The most distinctive residue on this site is a glutamate in an exposed loop, just past the end of a strand. It offers both a negative charge and an open stretch of backbone. It belongs to a MarR-family transcriptional regulator from Aureimonas, and the sequence used here may be only one domain of it. MarR proteins are DNA-binding regulators found widely in bacteria.

Target sequence: MQAYLKHPILIGAAMSSNLSETHAAFADTLAQAGRRLRTAFDARVSQRGLTFGRARALRILRDGRLRTQTELAAEMVLESATLVRLLDGMVRLGLVERIEVPGDRRARHVALTPHGVAEANEVSRIATELRSDILADVPERDLDVALGVLRTVCQRLDEVCRDAR

The binder is a small designed protein of 88 residues.

Starting binder sequence: MDDEVEAALRRAAAEHGLEDVPLTLRYRPADPSRPAVAAPVASLEEAVRLAERWAREDRRRRDPRRPLEFRLFGLGRGTLALVRVPLR

Computed backbone of the complex, before any changes:
């Protein structure tokens, strides 16, 4: 006899372990890519005197929708006090102004000034340039597959968060 | 005056590609101590009607010889058009 004939169970266990390692590596790599992208973006916007938070706020406000401070804080995942300090700095820099919306006097809304729009557009160009720098040489076929996977992950995370409520 | 407001808004919208998009209209009241006011508008036609109303409602507080100041912000466009309406 040679008891060394590997059992299907051992082969199955090894395949299951490799799949589990792939899932872990995917999750870790996704988180790492997000952090590295943020660092690269921050380095570029800092050359314009903008912090990451200010650049994020500019990008959000660039769509032209009126937002209360509470709505903006929620979109940025910031506590209210942190957002108020961020906005005070942006007002001092002439990037945003607090505005009045008829019929909603209790809620202060935030909007870009003309200077703020110019800066938001520049931040948008920086983001576009950065994406081009890191993705331009990746084959389109590979990008399409990866995008499909990422969309699936986002959808399933939405489902998991909805179910945990 | 209404003809001048409409003409100025339509010219600014055409120049900035804002004729066929939802907008935010902003108005700066004549009293500089008051904050700018803004409202979403579904169309340029709505923006014109609202601008004319705001100008009329502010009439008692402003010098009719000073320009009216509006801004059009195109939703999803990253474009802000400054509109000044000279009134004589």
């Amino acid at each position: 006899m040679q008891a060394y004939l590997k059992h299907p169970i051992l082969i199955g266990a090894a395949m299951s372990s490799n799949l589990s390692e792939t899932h872990a590596a995917f999750a870790d790599t996704l988180a790492q890519a997000g952090r590295r992208l943020r660092t690269a973006f921050d380095a570029r916007v800092s050359q314009r005197g903008l912090t990451f938070g200010r650049a994020r706020a500019l990008r959000i406000l660039r769509d032209g929708r009126l937002r209360t401070q509470t709505e903006l804080a929620a979109e940025m995942v910031l506590e209210s006090a942190t957002l108020v300090r961020l906005l005070d700095g942006m007002v001092r820099l002439g990037l945003v102004e607090r505005i009045e919306v008829p019929g909603d006097r209790r809620a202060r809304h935030v909007a870009l000034t003309p200077h703020g729009v110019a800066e938001a557009n520049e931040v948008s160009r920086i983001a576009t340039e950065l994406r081009s720098d890191i993705l331009a040489d990746v084959p389109e076929r590979d990008l399409d597959v990866a995008l499909g996977v990422l969309r699936t992950v986002c959808q399933r995370l939405d489902e998991v968060c909805r179910d945990a409520r | 005056m209404d003809d001048e407001v409409e003409a100025a808004l339509r010219r600014a919208a055409a120049e900035h590609g804002l004729e066929d998009v939802p907008l935010t209209l902003r108005y700066r009241p004549a009293d500089p101590s008051r904050p700018a006011v803004a409202a979403p508008v579904a169309s340029l036609e709505e923006a014109v009607r609202l601008a004319e109303r705001w100008a009329r409602e502010d009439r008692r507080r402003r010098d009719p010889r000073r320009p009216l100041e509006f801004r059009l912000f195109g939703l999803g466009r990253g474009t802000l058009a400054l509109v000044r309406v000279p009134l004589r």

All structures and binding outcomes below are a prediction model's reasonable guesses; none of it has been measured.

The glutamate is the target's E100. Around it lie E97, R98, I99 and P102, and further along are a polar turn (R62, D63, G64, R65) and a greasy patch (L66, L112, P114, V117). In the starting model, the binder's A36 and A38 pair with the backbone of E100, and its R28 forms a salt bridge with E97. Its T24 and L75 sit at G64, F73 reaches from R62 to V117, and L80 covers P114 and V117. Each round below was compared with the baseline, meaning the best design so far.

## Round 1: R26K and L80I

Together, R26K and L80I were predicted to impair binding by a large margin, so the starting design remained the baseline. R26 is on the binder's first strand, where its side chain hydrogen-bonds to the backbone of the target's L112. L80 is on the fourth strand, against P114 and V117. Both mutations are conservative: one keeps the positive charge, the other the greasy character. The model could not place the changed binder with confidence, so the contacts do not explain the drop or show which mutation mattered more.

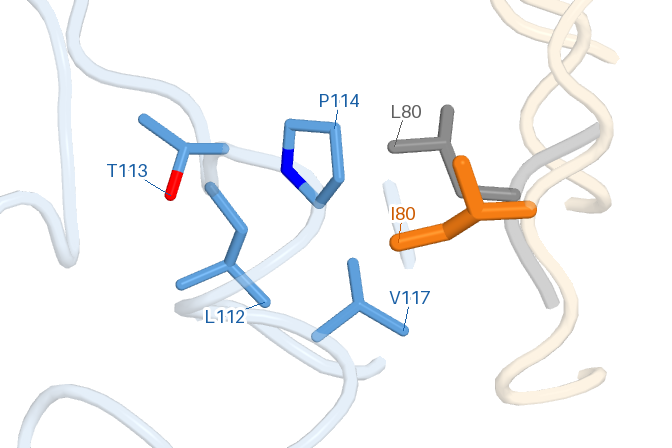
L80I near the target's L112, T113, P114 and V117, with the old side chain in gray, the new one in orange and the target in blue, the variant being laid onto the earlier design's pose. Each close-up shows one of several predicted models, with close polar atoms joined by dashes; a bond that most other predictions lack is treated as absent in the text.

## Round 2: A36P

A36P was computed to be favorable, and it became part of the baseline. Position 36 is in the binder loop that runs alongside E100. Alanine made a backbone-to-backbone hydrogen bond with E100 there, and proline kept it. Next door, the binder's V37 gained contact with the target's P102. Proline is also larger and less flexible than alanine, which may help this loop hold its place, though the contacts show only the modest gain at V37.

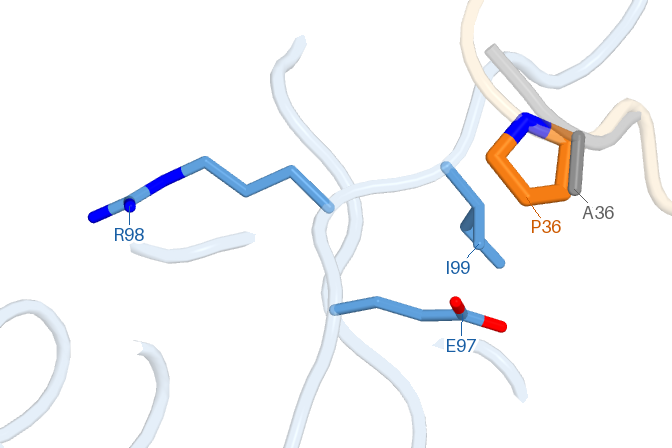
A36P beside the target's E97, R98 and I99.

## Round 3: L75W

L75W was a much poorer predicted binder, and the baseline did not change. L75 sits in a binder loop, where it covers the target's G64 and R65. In this model the tryptophan lay against R62 instead. Three polar contacts elsewhere disappeared: T24 with the backbone of G64, R34 with E100, and R71 with E97. Those losses probably account for much of the drop. They do not settle whether a tryptophan could ever suit this position.

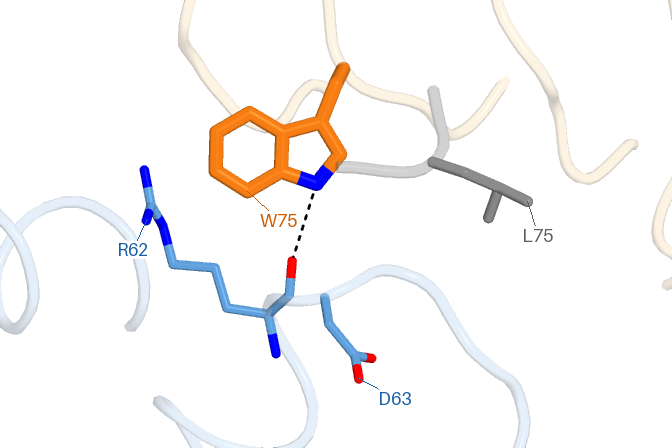
L75W near the target's R62 and D63, with the old binder laid onto the new pose.

## Round 4: L75N and G78W

The pair L75N and G78W was strongly disfavored by the calculation and was dropped. L75 was the greasy cover over G64 and R65, while G78, in the same stretch of loop, used its own backbone to hydrogen-bond to the target's N121. Asparagine is smaller in greasy surface and polar, and tryptophan is far bulkier than glycine, so either could plausibly disturb this loop. No dependable arrangement came out of the model, and the two effects cannot be separated.

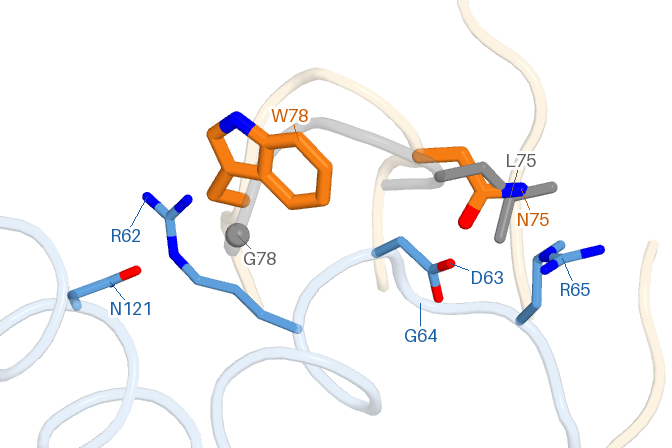
L75N and G78W near the target's R62, D63, G64, R65 and N121.

## Round 5: A38F and G74R

With A38F and G74R in place, binding was predicted to be far weaker, and the baseline was kept. A38 is on the binder's second strand, where its small side chain rests on the target's L66 and its backbone pairs with E100. G74, on the third strand, only comes near D63. Phenylalanine is much larger than alanine and may crowd a strand held this close to the target. That is an inference, since the model gave no reliable pose and G74R changed at the same time.

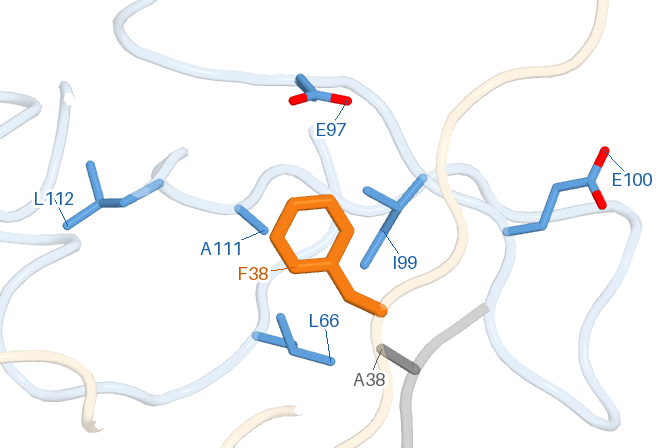
A38F near the target's L66, E97, I99, E100, A111 and L112.

## Round 6: D58E

D58E was predicted to impair binding severely, so D58 stayed. This residue is on the binder's second helix and has no steady contact with the target, either as aspartate or as glutamate. The charge is the same and the side chain only slightly longer. Elsewhere, P35 gained contact with E100 while R34 lost its salt bridge to that same residue. Losing the charge pair may be part of the answer, but the contacts do not really explain so large a fall.

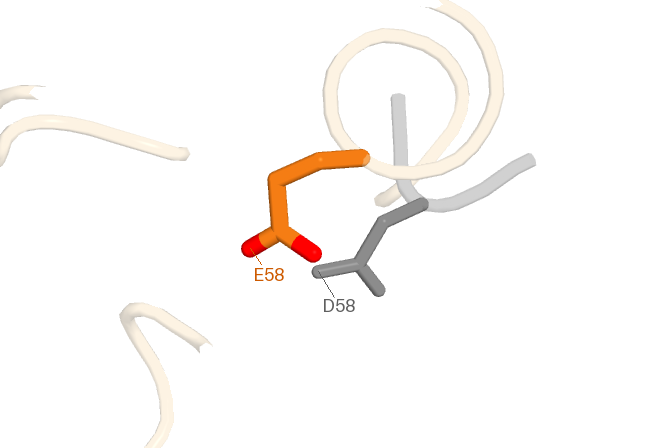
D58E on the second helix, with no target residue close enough to be drawn.

## Round 7: T24V

T24V was a far poorer predicted binder, and threonine was retained. T24 is on the first strand, where its side chain hydrogen-bonds to the backbone of the target's G64 and also touches L66. Valine is close to threonine in size but has no hydroxyl, so it cannot make that hydrogen bond. As this was the only mutation, the lost hydroxyl is the likeliest cause. The model no longer settled on a clear interface, so no replacement contact can be read.

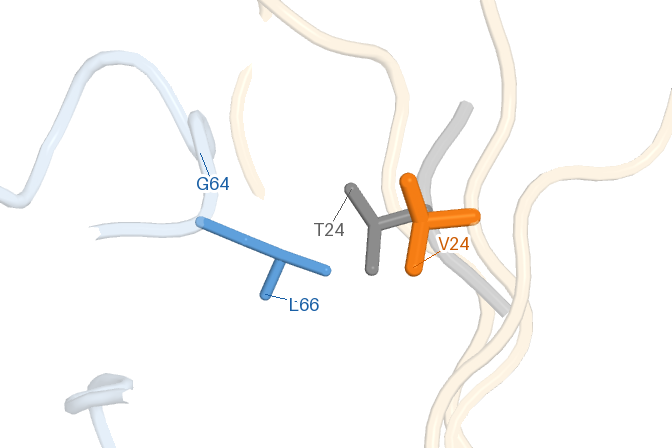
T24V facing the target's G64 and L66.

## Round 8: L75R

L75R was computed to be unfavorable, by a clear but not extreme margin, and leucine was kept. The arginine still lay over G64 and R65, the same two target residues that L75 covers. What changed was the chemistry: a greasy side chain gave way to a positive one beside the target's own positive R65. Repulsion between like charges is a reasonable explanation for a poorer result with the same neighbors.

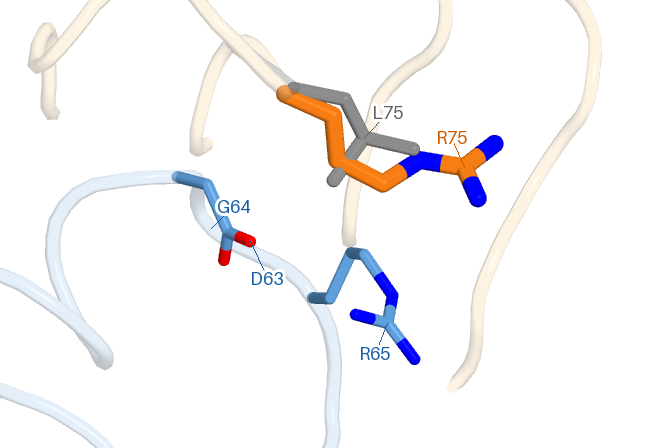
L75R near the target's D63, G64 and R65.

## Round 9: R71K

R71K made essentially no difference to predicted binding, and the baseline kept its arginine. R71 is on the third strand, where it forms a salt bridge with the target's E97 and lies against P114. Lysine kept the contact with P114 but not the salt bridge. It does keep the positive charge, which may be why the calculation hardly distinguished the two.

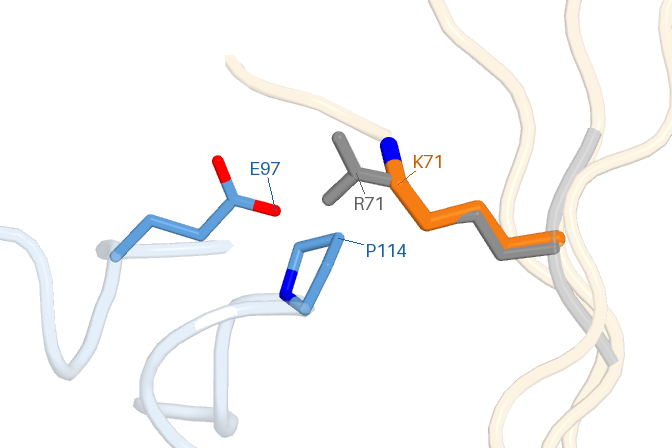
R71K near the target's E97 and P114.

## Round 10: F73L and G74R

F73L combined with G74R was heavily disfavored by the calculation, and neither was adopted. F73 is on the third strand and covers more of the target than most binder side chains, touching R62, G64, L112 and V117. Leucine managed only a slight contact with V117. At position 74 the arginine came no closer to D63 than the glycine had, and A38 lost its contact with L66. The smaller side chain at 73 probably left a gap, although G74R may have contributed.

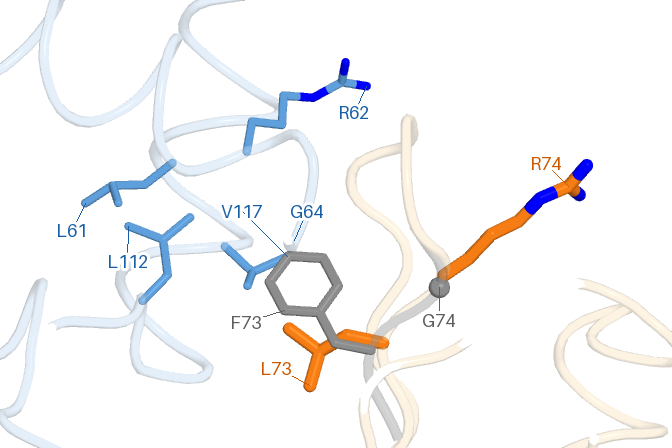
F73L and G74R near the target's L61, R62, G64, L112 and V117.

## Round 11: R26E and L80K

The double mutant R26E and L80K was predicted to bind much less well, and the baseline stood. By this stage R26 was modelled in a salt bridge with E97 as well as its hydrogen bond to the backbone of L112. Glutamate reverses the charge and would be expected to repel E97. L80K puts a charge where leucine had covered P114 and V117. Both changes run against their surroundings, but the pose was too uncertain to divide the blame.

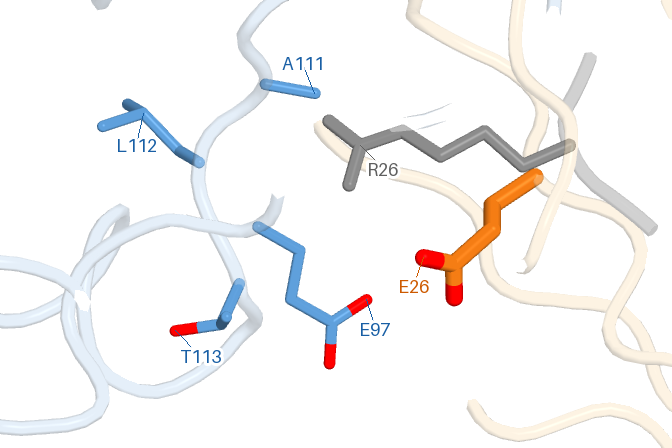
R26E near the target's E97, A111, L112 and T113.

## Round 12: L75K and L80F

L75K and L80F, made together, were computed to be strongly unfavorable, and both leucines remained. Lysine at 75 brings a positive charge toward R65, as arginine did in round 8. Phenylalanine at 80 stays greasy but is larger than the leucine resting on P114 and V117. The charge at 75 is the more obvious mismatch, but the model gave no trustworthy contacts for either side chain, so L80F cannot be judged alone.

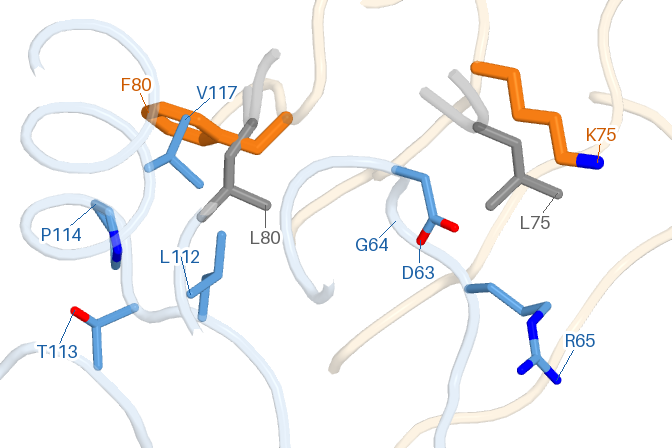
L75K and L80F near the target's D63, G64, R65, L112, T113, P114 and V117.

## Round 13: A38Q and L75R

A38Q with L75R was a far poorer predicted binder, and the baseline was untouched. L75R had already been tried alone, with a milder penalty and its contacts intact. Here the fall was larger and the interface could not be placed reliably, which suggests that A38Q added harm of its own. Glutamine is larger and more polar than the alanine that rests on the target's L66.

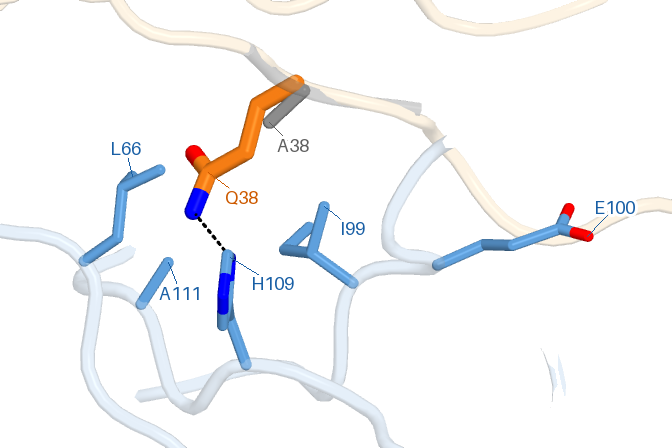
A38Q near the target's L66, I99, E100, H109 and A111.

## Round 14: P40Y and F73L

P40Y and F73L were together predicted to impair binding greatly, and neither was carried forward. P40 is on the second strand, at the margin of the contact with L66, while F73 is the broad aromatic cover described in round 10. F73L has now appeared with two different partners, with a large predicted loss each time. That fits a need for the bigger ring, but P40Y may have done damage too, and there was no firm pose to examine.

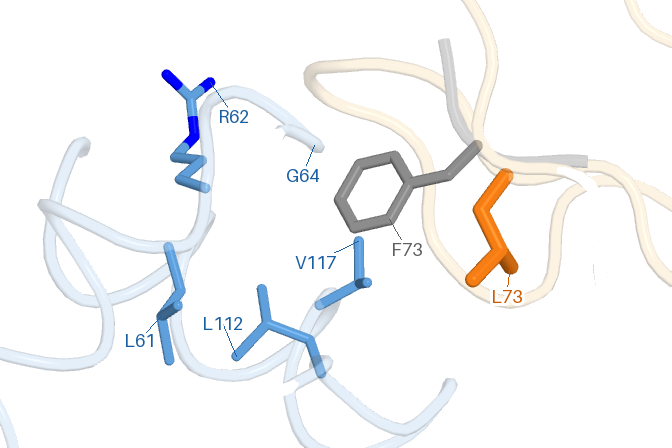
F73L near the target's L61, R62, G64, L112 and V117.

## Round 15: P35E and A38K

The calculation strongly disfavored P35E with A38K, so both original residues stayed. P35 is in the loop close to R98, I99 and E100, where a glutamate would meet one positive and one negative neighbor. A38K swaps a small side chain on L66 for a long, charged one. Phenylalanine, glutamine and lysine have now all done badly at 38, each alongside another mutation. All are larger than alanine, so size is the likeliest common problem.

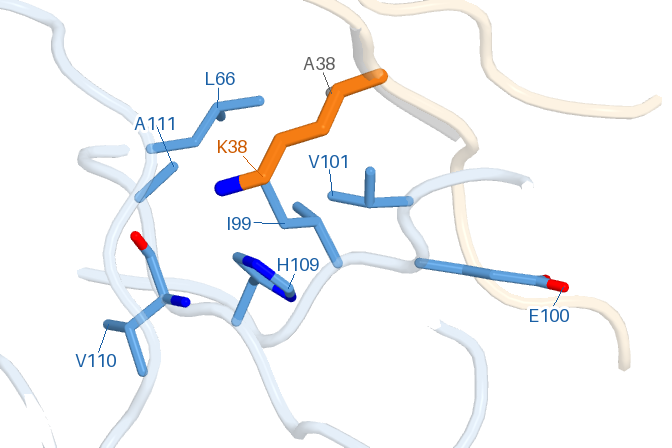
A38K near the target's L66, I99, E100, V101, H109, V110 and A111, with the variant laid onto the earlier design's pose.

## Round 16: A42P and L75W

A42P and L75W together were predicted to improve binding, and both entered the baseline. A42 is in a loop with no steady target contact, before or after the change. This time the tryptophan covered G64 and R65, as leucine had, rather than shifting to R62 as in round 3. Its broad aromatic surface may cover that turn better. There were costs: R71 lost its salt bridge with E97, and the binder's R34 came near the target's like-charged R105. A42P may have helped the tryptophan settle, but it was never tested alone.

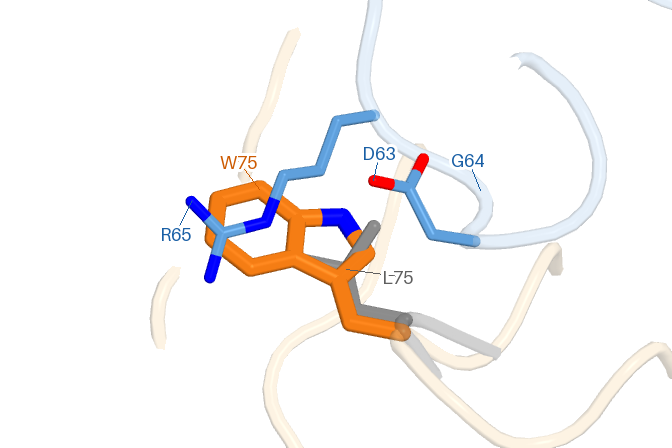
L75W near the target's D63, G64 and R65.

## Round 17: R26Y and R77T

R26Y with R77T was a better predicted binder, and this pair joined the baseline. At 26, arginine's salt bridge with E97 and hydrogen bond to the backbone of L112 gave way to tyrosine lying against I99 and A111, where an aromatic ring plausibly suits greasy neighbors. R71 regained its salt bridge with E97, and L82 picked up contact with P114. Position 77, in a loop, was only ever close to R62. The threonine removes a like charge there, but its share of the gain is unknown.

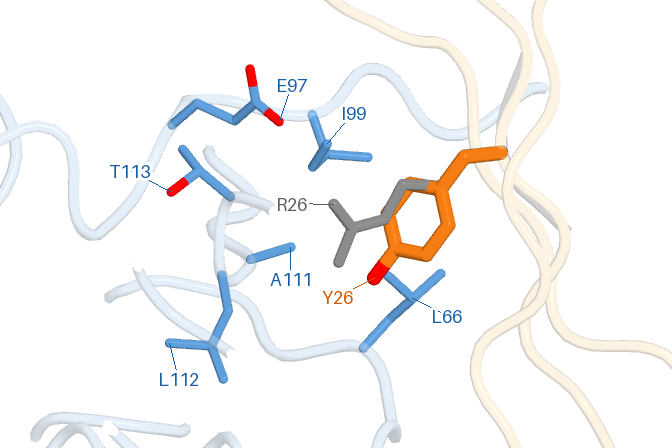
R26Y near the target's L66, E97, I99, A111, L112 and T113.

## Round 18: P35N

P35N left predicted binding about level with the baseline, which kept its proline. In this version of the interface, P35 touched the target's R98 and I99. Asparagine held on to R98 but let go of I99, as might be expected of a more polar side chain. The calculation evidently attached little weight to that contact.

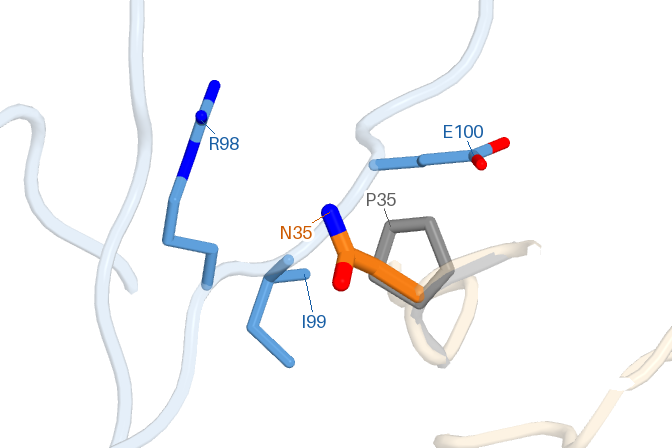
P35N near the target's R98, I99 and E100.

The best design overall was the baseline reached in round 17, carrying R26Y, A36P, A42P, L75W and R77T. It is predicted to bind far better than the starting design, with a confidently modelled interface.

Final binder sequence: MDDEVEAALRRAAAEHGLEDVPLTLYYRPADPSRPPVAAPVPSLEEAVRLAERWAREDRRRRDPRRPLEFRLFGWGTGTLALVRVPLR

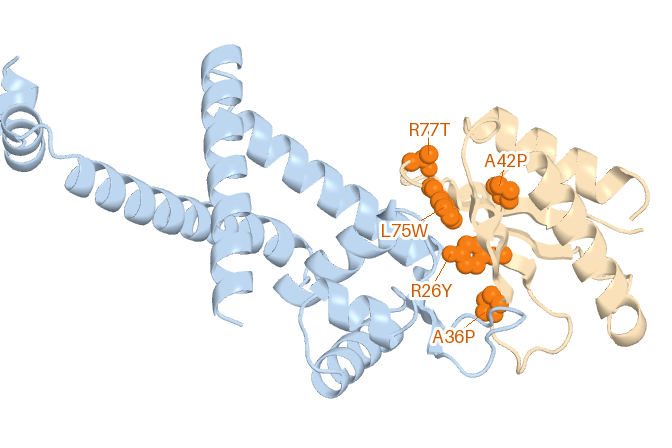
The whole final complex, with the target in pale blue, the binder in pale orange and the side chains that differ from the start as orange spheres.

## What this target wants from a binder

The predictions favor a binder whose strand and loop run along the target's E100, pairing backbone to backbone from positions 36 and 38. Proline is favored at 36. At 38 they favor a small residue such as alanine, since every larger one tried did badly, though never alone.

At 24 they favor a side chain that can hydrogen-bond to the backbone of G64; threonine's hydroxyl is the best supported single feature here. At 73 a large aromatic is favored over leucine, with the caution that leucine always came with a partner.

Position 75 favors a greasy cover over G64 and R65. Tryptophan is computed to work there alongside A42P but not in the earlier background without it, and arginine alone was unfavorable. Tyrosine at 26 looks promising against I99 and A111, though R77T arrived with it. Leucine at 80 suits P114 and V117, but its replacements were never tested singly.

A positive residue at 71 suits E97, and arginine and lysine were about equal. Position 35 tolerates proline or asparagine.

What the predictions advise against is extra positive charge near R65, bulk at 38 and the loss of the hydroxyl at 24. They also counsel care away from the interface, because D58E was costly without touching the target.